# Fitting a minibinder to a sheet of rings and charges

A protein surface that mixes aromatic rings with acidic and basic side chains poses an awkward problem. A binder has to cover the greasy patches without leaving the polar groups between them stripped of water and short of partners. This site, built largely from strands of a CAP-Gly domain-containing protein from Micromonosporaceae, presented that mixture to a 64-residue minibinder.

Target sequence: MDRDDADRYPYRDRDLERVRPSELRVGDLVAHAGPAGSRMYCGDPVTFVAWAGFDPTWNCDTYRVEYRARWGEGYFVNPDRMHVYRVKTASEA

Starting binder: MFKYEKIYRDGDNLVVIVSFGKNKYRAILEKDTGSLPIFLLKGSKKKLSDKDAKKLYKEVKKLQ

All structures and binding changes described here were computed, not measured. Each mutant was made from, and compared with, the best design so far, called the parent sequence.

## 1. D32->I/K47->F/L48->F

The predicted verdict on D32->I/K47->F/L48->F was sharply reduced binding. Binder K47 had formed salt bridges with target E66 and E73, and phenylalanine lay against those acids without balancing their charge. Binder position 48 kept its contacts, while I32 settled against target Y41. The lost charge pairing was a plausible cause, though the substitutions were not tested separately.

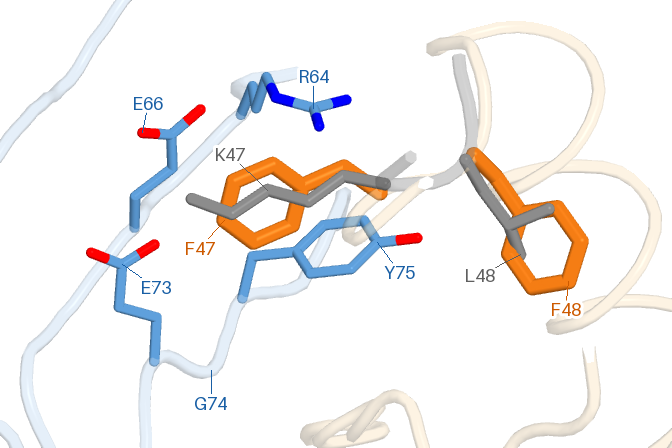
K47->F/L48->F near target R64, E66, E73 and Y75, with old side chains gray, new ones orange and target residues blue. Throughout, dashed lines are the polar contacts of just the one model drawn; some don't hold up in repeat predictions, and the text doesn't count them.

## 2. K54->T

Here K54->T lowered predicted binding steeply. From the binder's helix, K54 had hydrogen-bonded to target T62 and the A52 backbone while resting against A52, W58, T62 and V77. Threonine kept only the W58 contact, probably because it was too short to reach the rest.

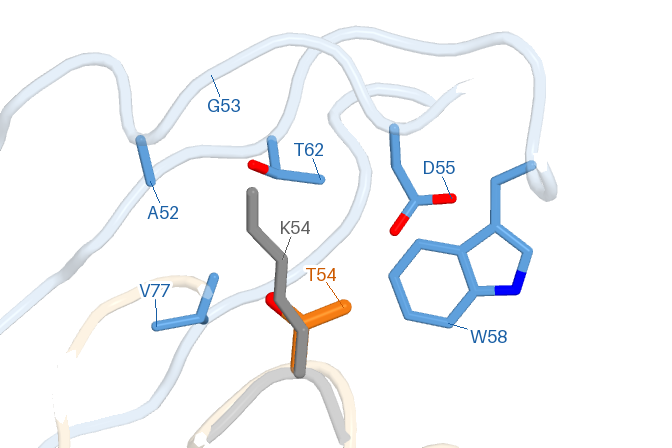
K54->T beside target A52, W58, T62 and V77.

## 3. K54->Y

Following K54->Y, the modelled complex showed impaired binding. Tyrosine reached target T62, V77 and P79 and hydrogen-bonded to D55, but gave up lysine's hydrogen bonds and its contact with W58. The new partners apparently did not make up for the old.

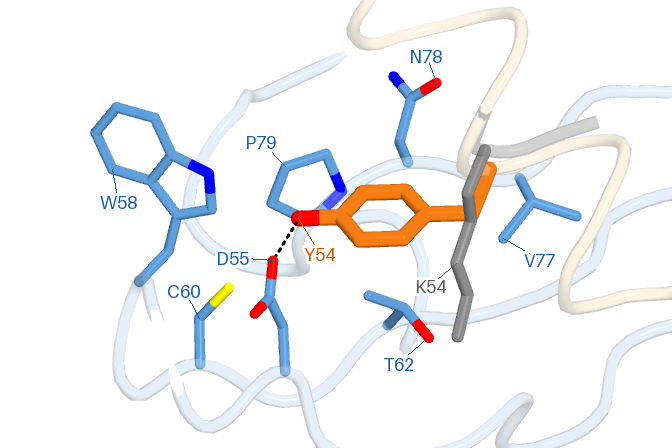
K54->Y among target D55, W58, T62, V77 and P79.

## 4. K47->R

Binding-wise, the K47->R variant was predicted to be impaired. Arginine preserved this binder loop's salt bridges to target E66 and E73, but brought its positive charge close to target R64. Repulsion may explain why such a conservative substitution carried a cost.

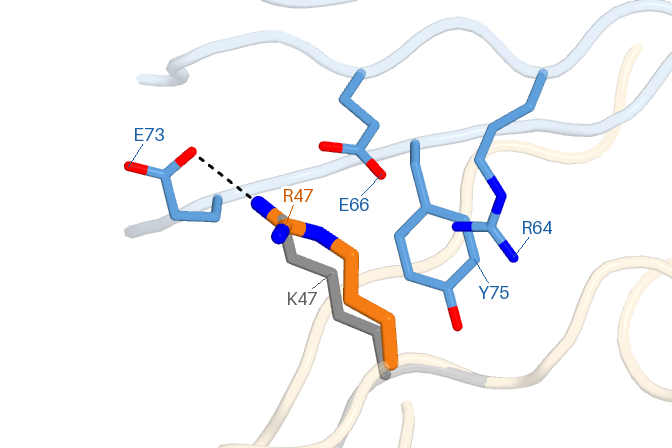
K47->R with target R64, E66, E73 and Y75.

## 5. D32->E/D50->E/K58->L

Predicted affinity for D32->E/D50->E/K58->L went far down, and the binder could not be placed reliably. In the parent sequence, D50 had paired with target R64 and K58 with target D55, while D32 only grazed the surface. Disturbing those salt bridges could have mattered, but no single substitution could be blamed.

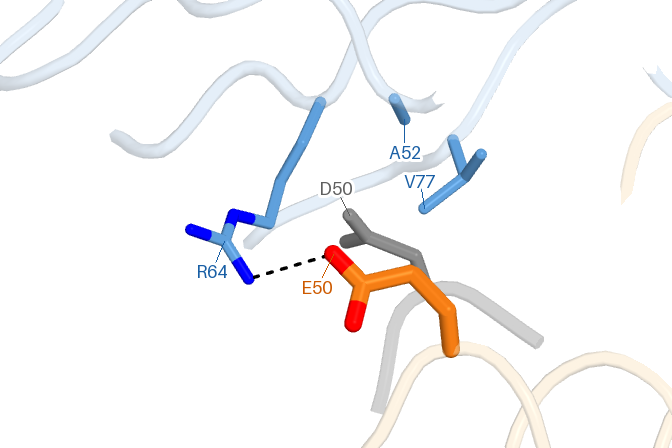
D50->E near target A52, R64 and V77.

## 6. I38->E

Honestly, the I38->E mutant looked like a big step backward in predicted binding, with no dependable bound structure. Binder I38 had joined target Y75 through backbone hydrogen bonding and also packed against it. Glutamate is charged and favors strands less than isoleucine does, so it may have undermined both roles.

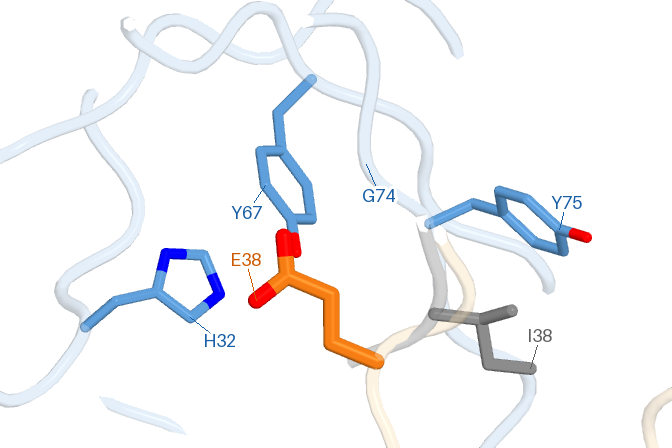
I38->E, overlaid on the parent's pose, near target H32, Y67, G74 and Y75.

## 7. D12->H/S35->Y/K54->H

The computed verdict on D12->H/S35->Y/K54->H was reduced binding. Binder H12 stayed peripheral, and Y35 gained a hydrogen bond to the target's A31 backbone and packing with F76 and V84. Binder H54, like the earlier tyrosine, traded lysine's hydrogen bonds for bonding to target D55, which may have outweighed those gains.

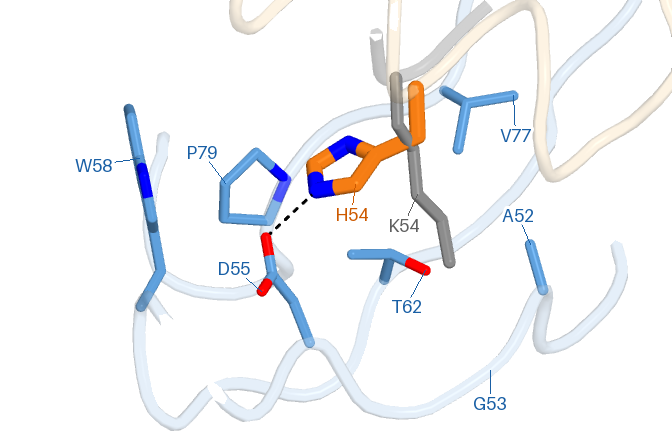
K54->H among target A52, D55, T62, V77 and P79.

## 8. L48->D

Here L48->D lowered predicted binding drastically and left the binder's placement uncertain. Binder L48 had leaned on target Y75 while its backbone hydrogen-bonded to R64 and Y75. Aspartate offers the same backbone groups, so the likelier trouble was a short, charged side chain where a greasy one had met the ring.

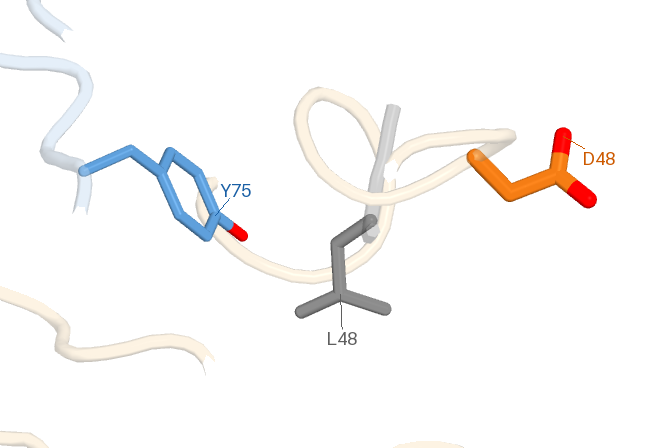
L48->D beside target Y75.

## 9. K54->E

Following K54->E, the complex showed severely impaired binding in the prediction, and no trustworthy arrangement emerged. Glutamate cannot donate hydrogen bonds as lysine does, and nearby target D55 may also have repelled it.

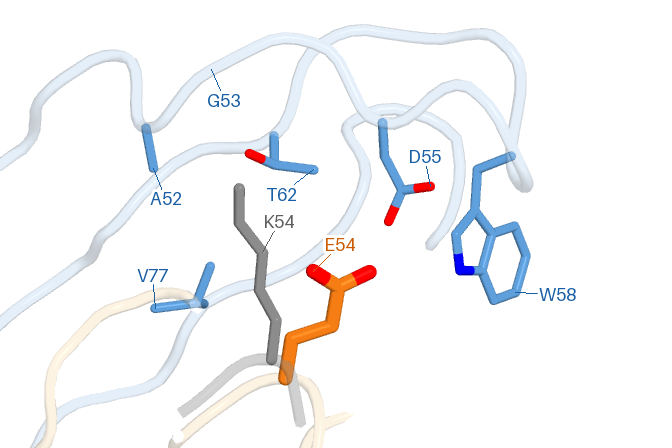
K54->E near target A52, D55, W58 and T62.

## 10. F39->Y

Binding-wise, the F39->Y variant was predicted to be improved. The ring on this binder strand still lay against target Y67, E73 and G74, and now also met W71 and hydrogen-bonded to Y67. The hydroxyl seemed to add a polar link while preserving the aromatic fit. Although binder K54 lost its packing with target A52, this mutant became the parent sequence.

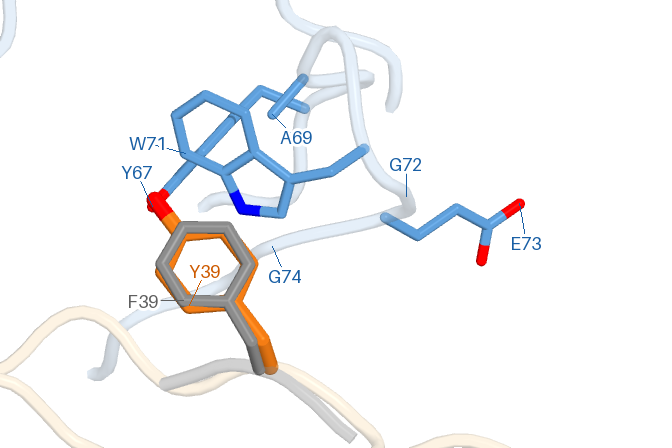
F39->Y with target Y67, W71, E73 and G74.

## 11. R26->K/P37->L/K51->R

Predicted affinity for R26->K/P37->L/K51->R went up. Binder P37 had only brushed the target in the parent sequence, whereas leucine nestled against target H32 and F76. Neither K26 nor R51 of the binder held a lasting contact. Leucine, which also suits a strand better than proline, was thus the likeliest contributor, though it was not isolated. All three were carried forward.

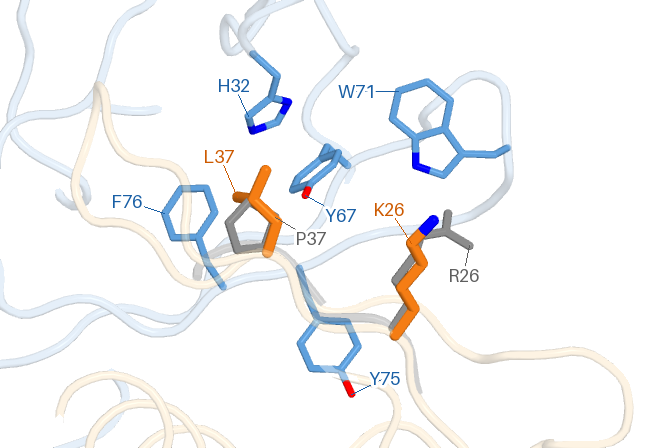
P37->L/R26->K near target H32, Y67, W71 and F76.

## 12. L36->F

Honestly, the L36->F mutant looked like a major setback for predicted binding. Both side chains merely skimmed target Y75, F76 and N78. Binder S35 lost its hydrogen bond to target N78, and binder K54 regained packing with target A52. These small shifts did not readily explain so large a drop.

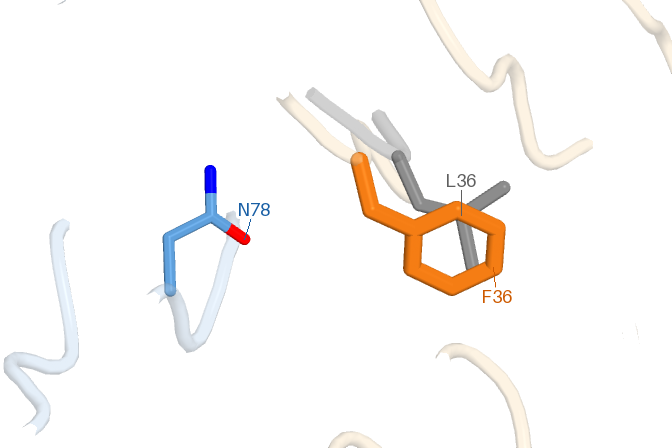
L36->F beside target N78.

## 13. K58->R

The predicted verdict on K58->R was reduced binding. Arginine kept the salt bridge from the binder's helix to target D55, but lost lysine's packing against target T57 and W58. Lysine's carbon chain apparently mattered alongside its charge.

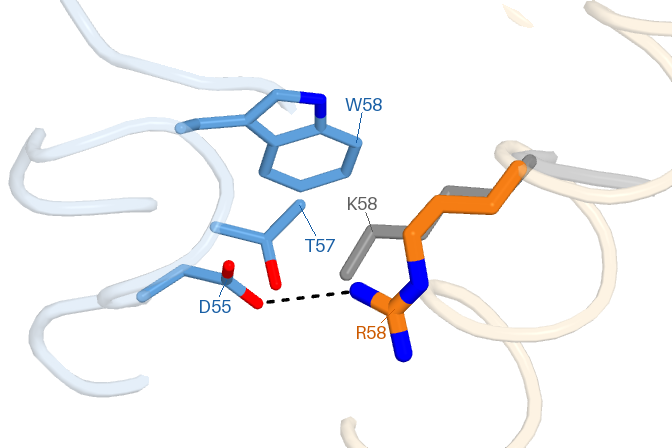
K58->R with target D55, T57 and W58.

## 14. Y57->H

Here Y57->H raised predicted binding. The smaller ring on the binder's helix still rested against target W58 and M82, and it added a hydrogen bond to the V77 backbone. That bond plausibly supplied the gain, even as binder K47 lost packing with target E66. H57 joined the parent sequence.

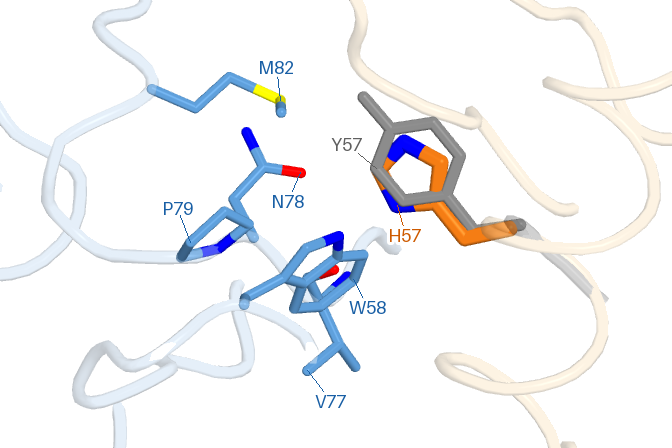
Y57->H near target W58, V77 and M82.

## 15. G34->I/Y39->M/K54->Y

Following G34->I/Y39->M/K54->Y, the modelled complex showed greatly impaired binding and no reliable geometry. Binder G34 had hardly touched the target, but methionine removed the ring and hydroxyl that engaged target Y67, and K54->Y had already been unfavorable alone. Their shares of the loss could not be separated.

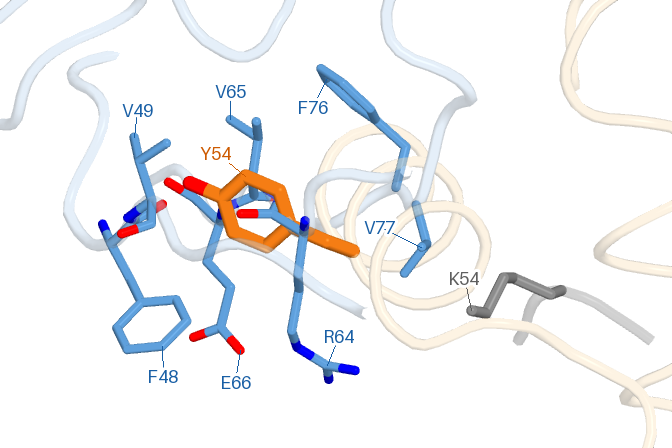
K54->Y, overlaid on the parent's pose, with target R64, E66, F76 and V77.

## 16. K54->G

Binding-wise, the K54->G variant was computed to be impaired. Glycine held no steady contact, though binder K61 now reached target W58 and binder K47 packed against target E66 again. Those adjustments apparently could not replace lysine's hydrogen bonds and packing, and glycine may also have loosened the helix.

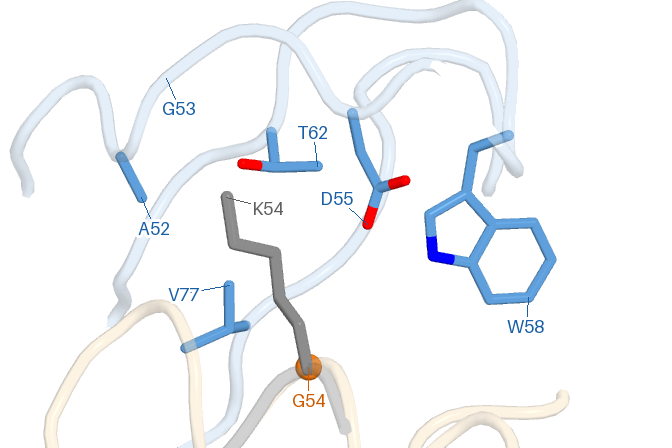
K54->G near target A52, W58, T62 and V77.

## 17. K47->R/L48->K/D50->L

Predicted affinity for K47->R/L48->K/D50->L fell a long way. The binder shifted, positions 47 and 48 lost their hold, and L50 made only a backbone hydrogen bond to target Y75. This segment's salt bridges to target R64, E66 and E73 were gone, suggesting that its charge pattern had helped position the binder.

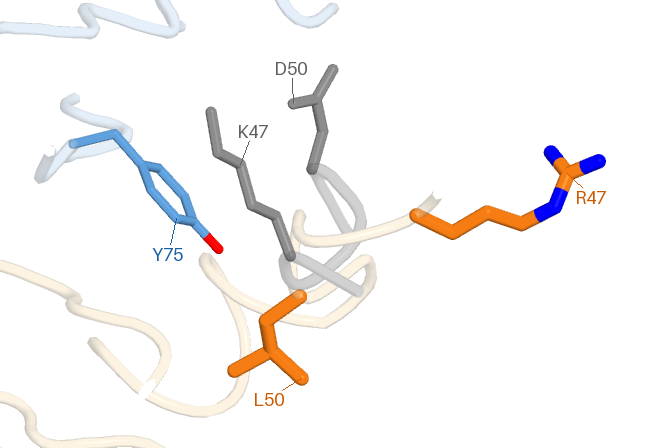
D50->L/K47->R near target Y75, with the old binder overlaid on the new pose.

## 18. L37->I/Y39->D/L48->Y

Honestly, L37->I/Y39->D/L48->Y looked like a long step backward for predicted binding, with no convincing docked structure. Aspartate at binder position 39 would have replaced a well-packed ring with an acid near target E73. That made it a reasonable suspect, although the other substitutions also altered contact residues.

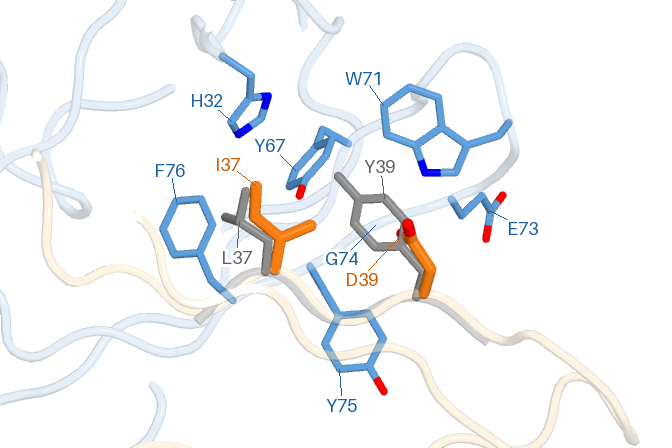
Y39->D/L37->I, overlaid on the parent's pose, near target H32, Y67, E73 and F76.

## 19. L37->Y

The computed verdict on L37->Y was essentially unchanged binding. Tyrosine kept leucine's contacts with target H32 and F76 and reached Y67, while binder D32 gained a hydrogen bond to target Y85. The extra contacts brought no clear benefit, and the parent sequence kept leucine.

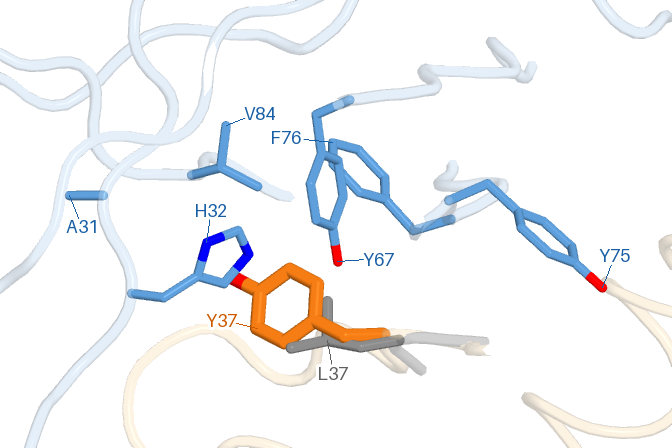
L37->Y with target H32, Y67 and F76.

## What this target wants from a binder

The best design carried R26->K/P37->L/F39->Y/K51->R/Y57->H. It was predicted to bind far better than the starting design, with a confidently modelled interface.

Final binder: MFKYEKIYRDGDNLVVIVSFGKNKYKAILEKDTGSLLIYLLKGSKKKLSDRDAKKLHKEVKKLQ

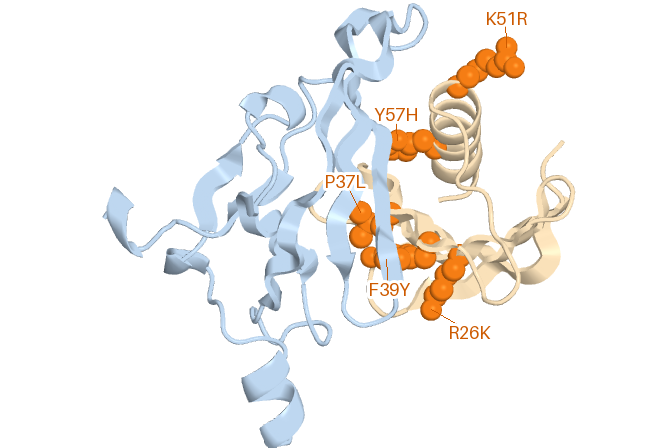
The final complex, with the target pale blue, the binder pale orange and side chains changed from the start as orange spheres.

Along the binder's strand, the predictions favored leucine or tyrosine at 37 against target H32 and F76, isoleucine at 38 beside target Y75, and tyrosine at 39 bonding to target Y67. In the following loop and the start of the helix, they favored keeping K47 by target E66 and E73, a greasy L48 on target Y75, and D50 opposite target R64.

Further along the helix, lysine at 54 outperformed every replacement tried, probably because it combined reach, packing and hydrogen bonds to target A52 and T62. Histidine at binder position 57 and lysine at 58 likewise each paired a polar interaction with packing on target W58.

The predictions disfavored acids at binder positions 38, 48 and 54, phenylalanine at 36, and arginine in place of lysine at 47 or 58. The gains traceable to single substitutions came from rings that kept their packing and added a hydrogen bond.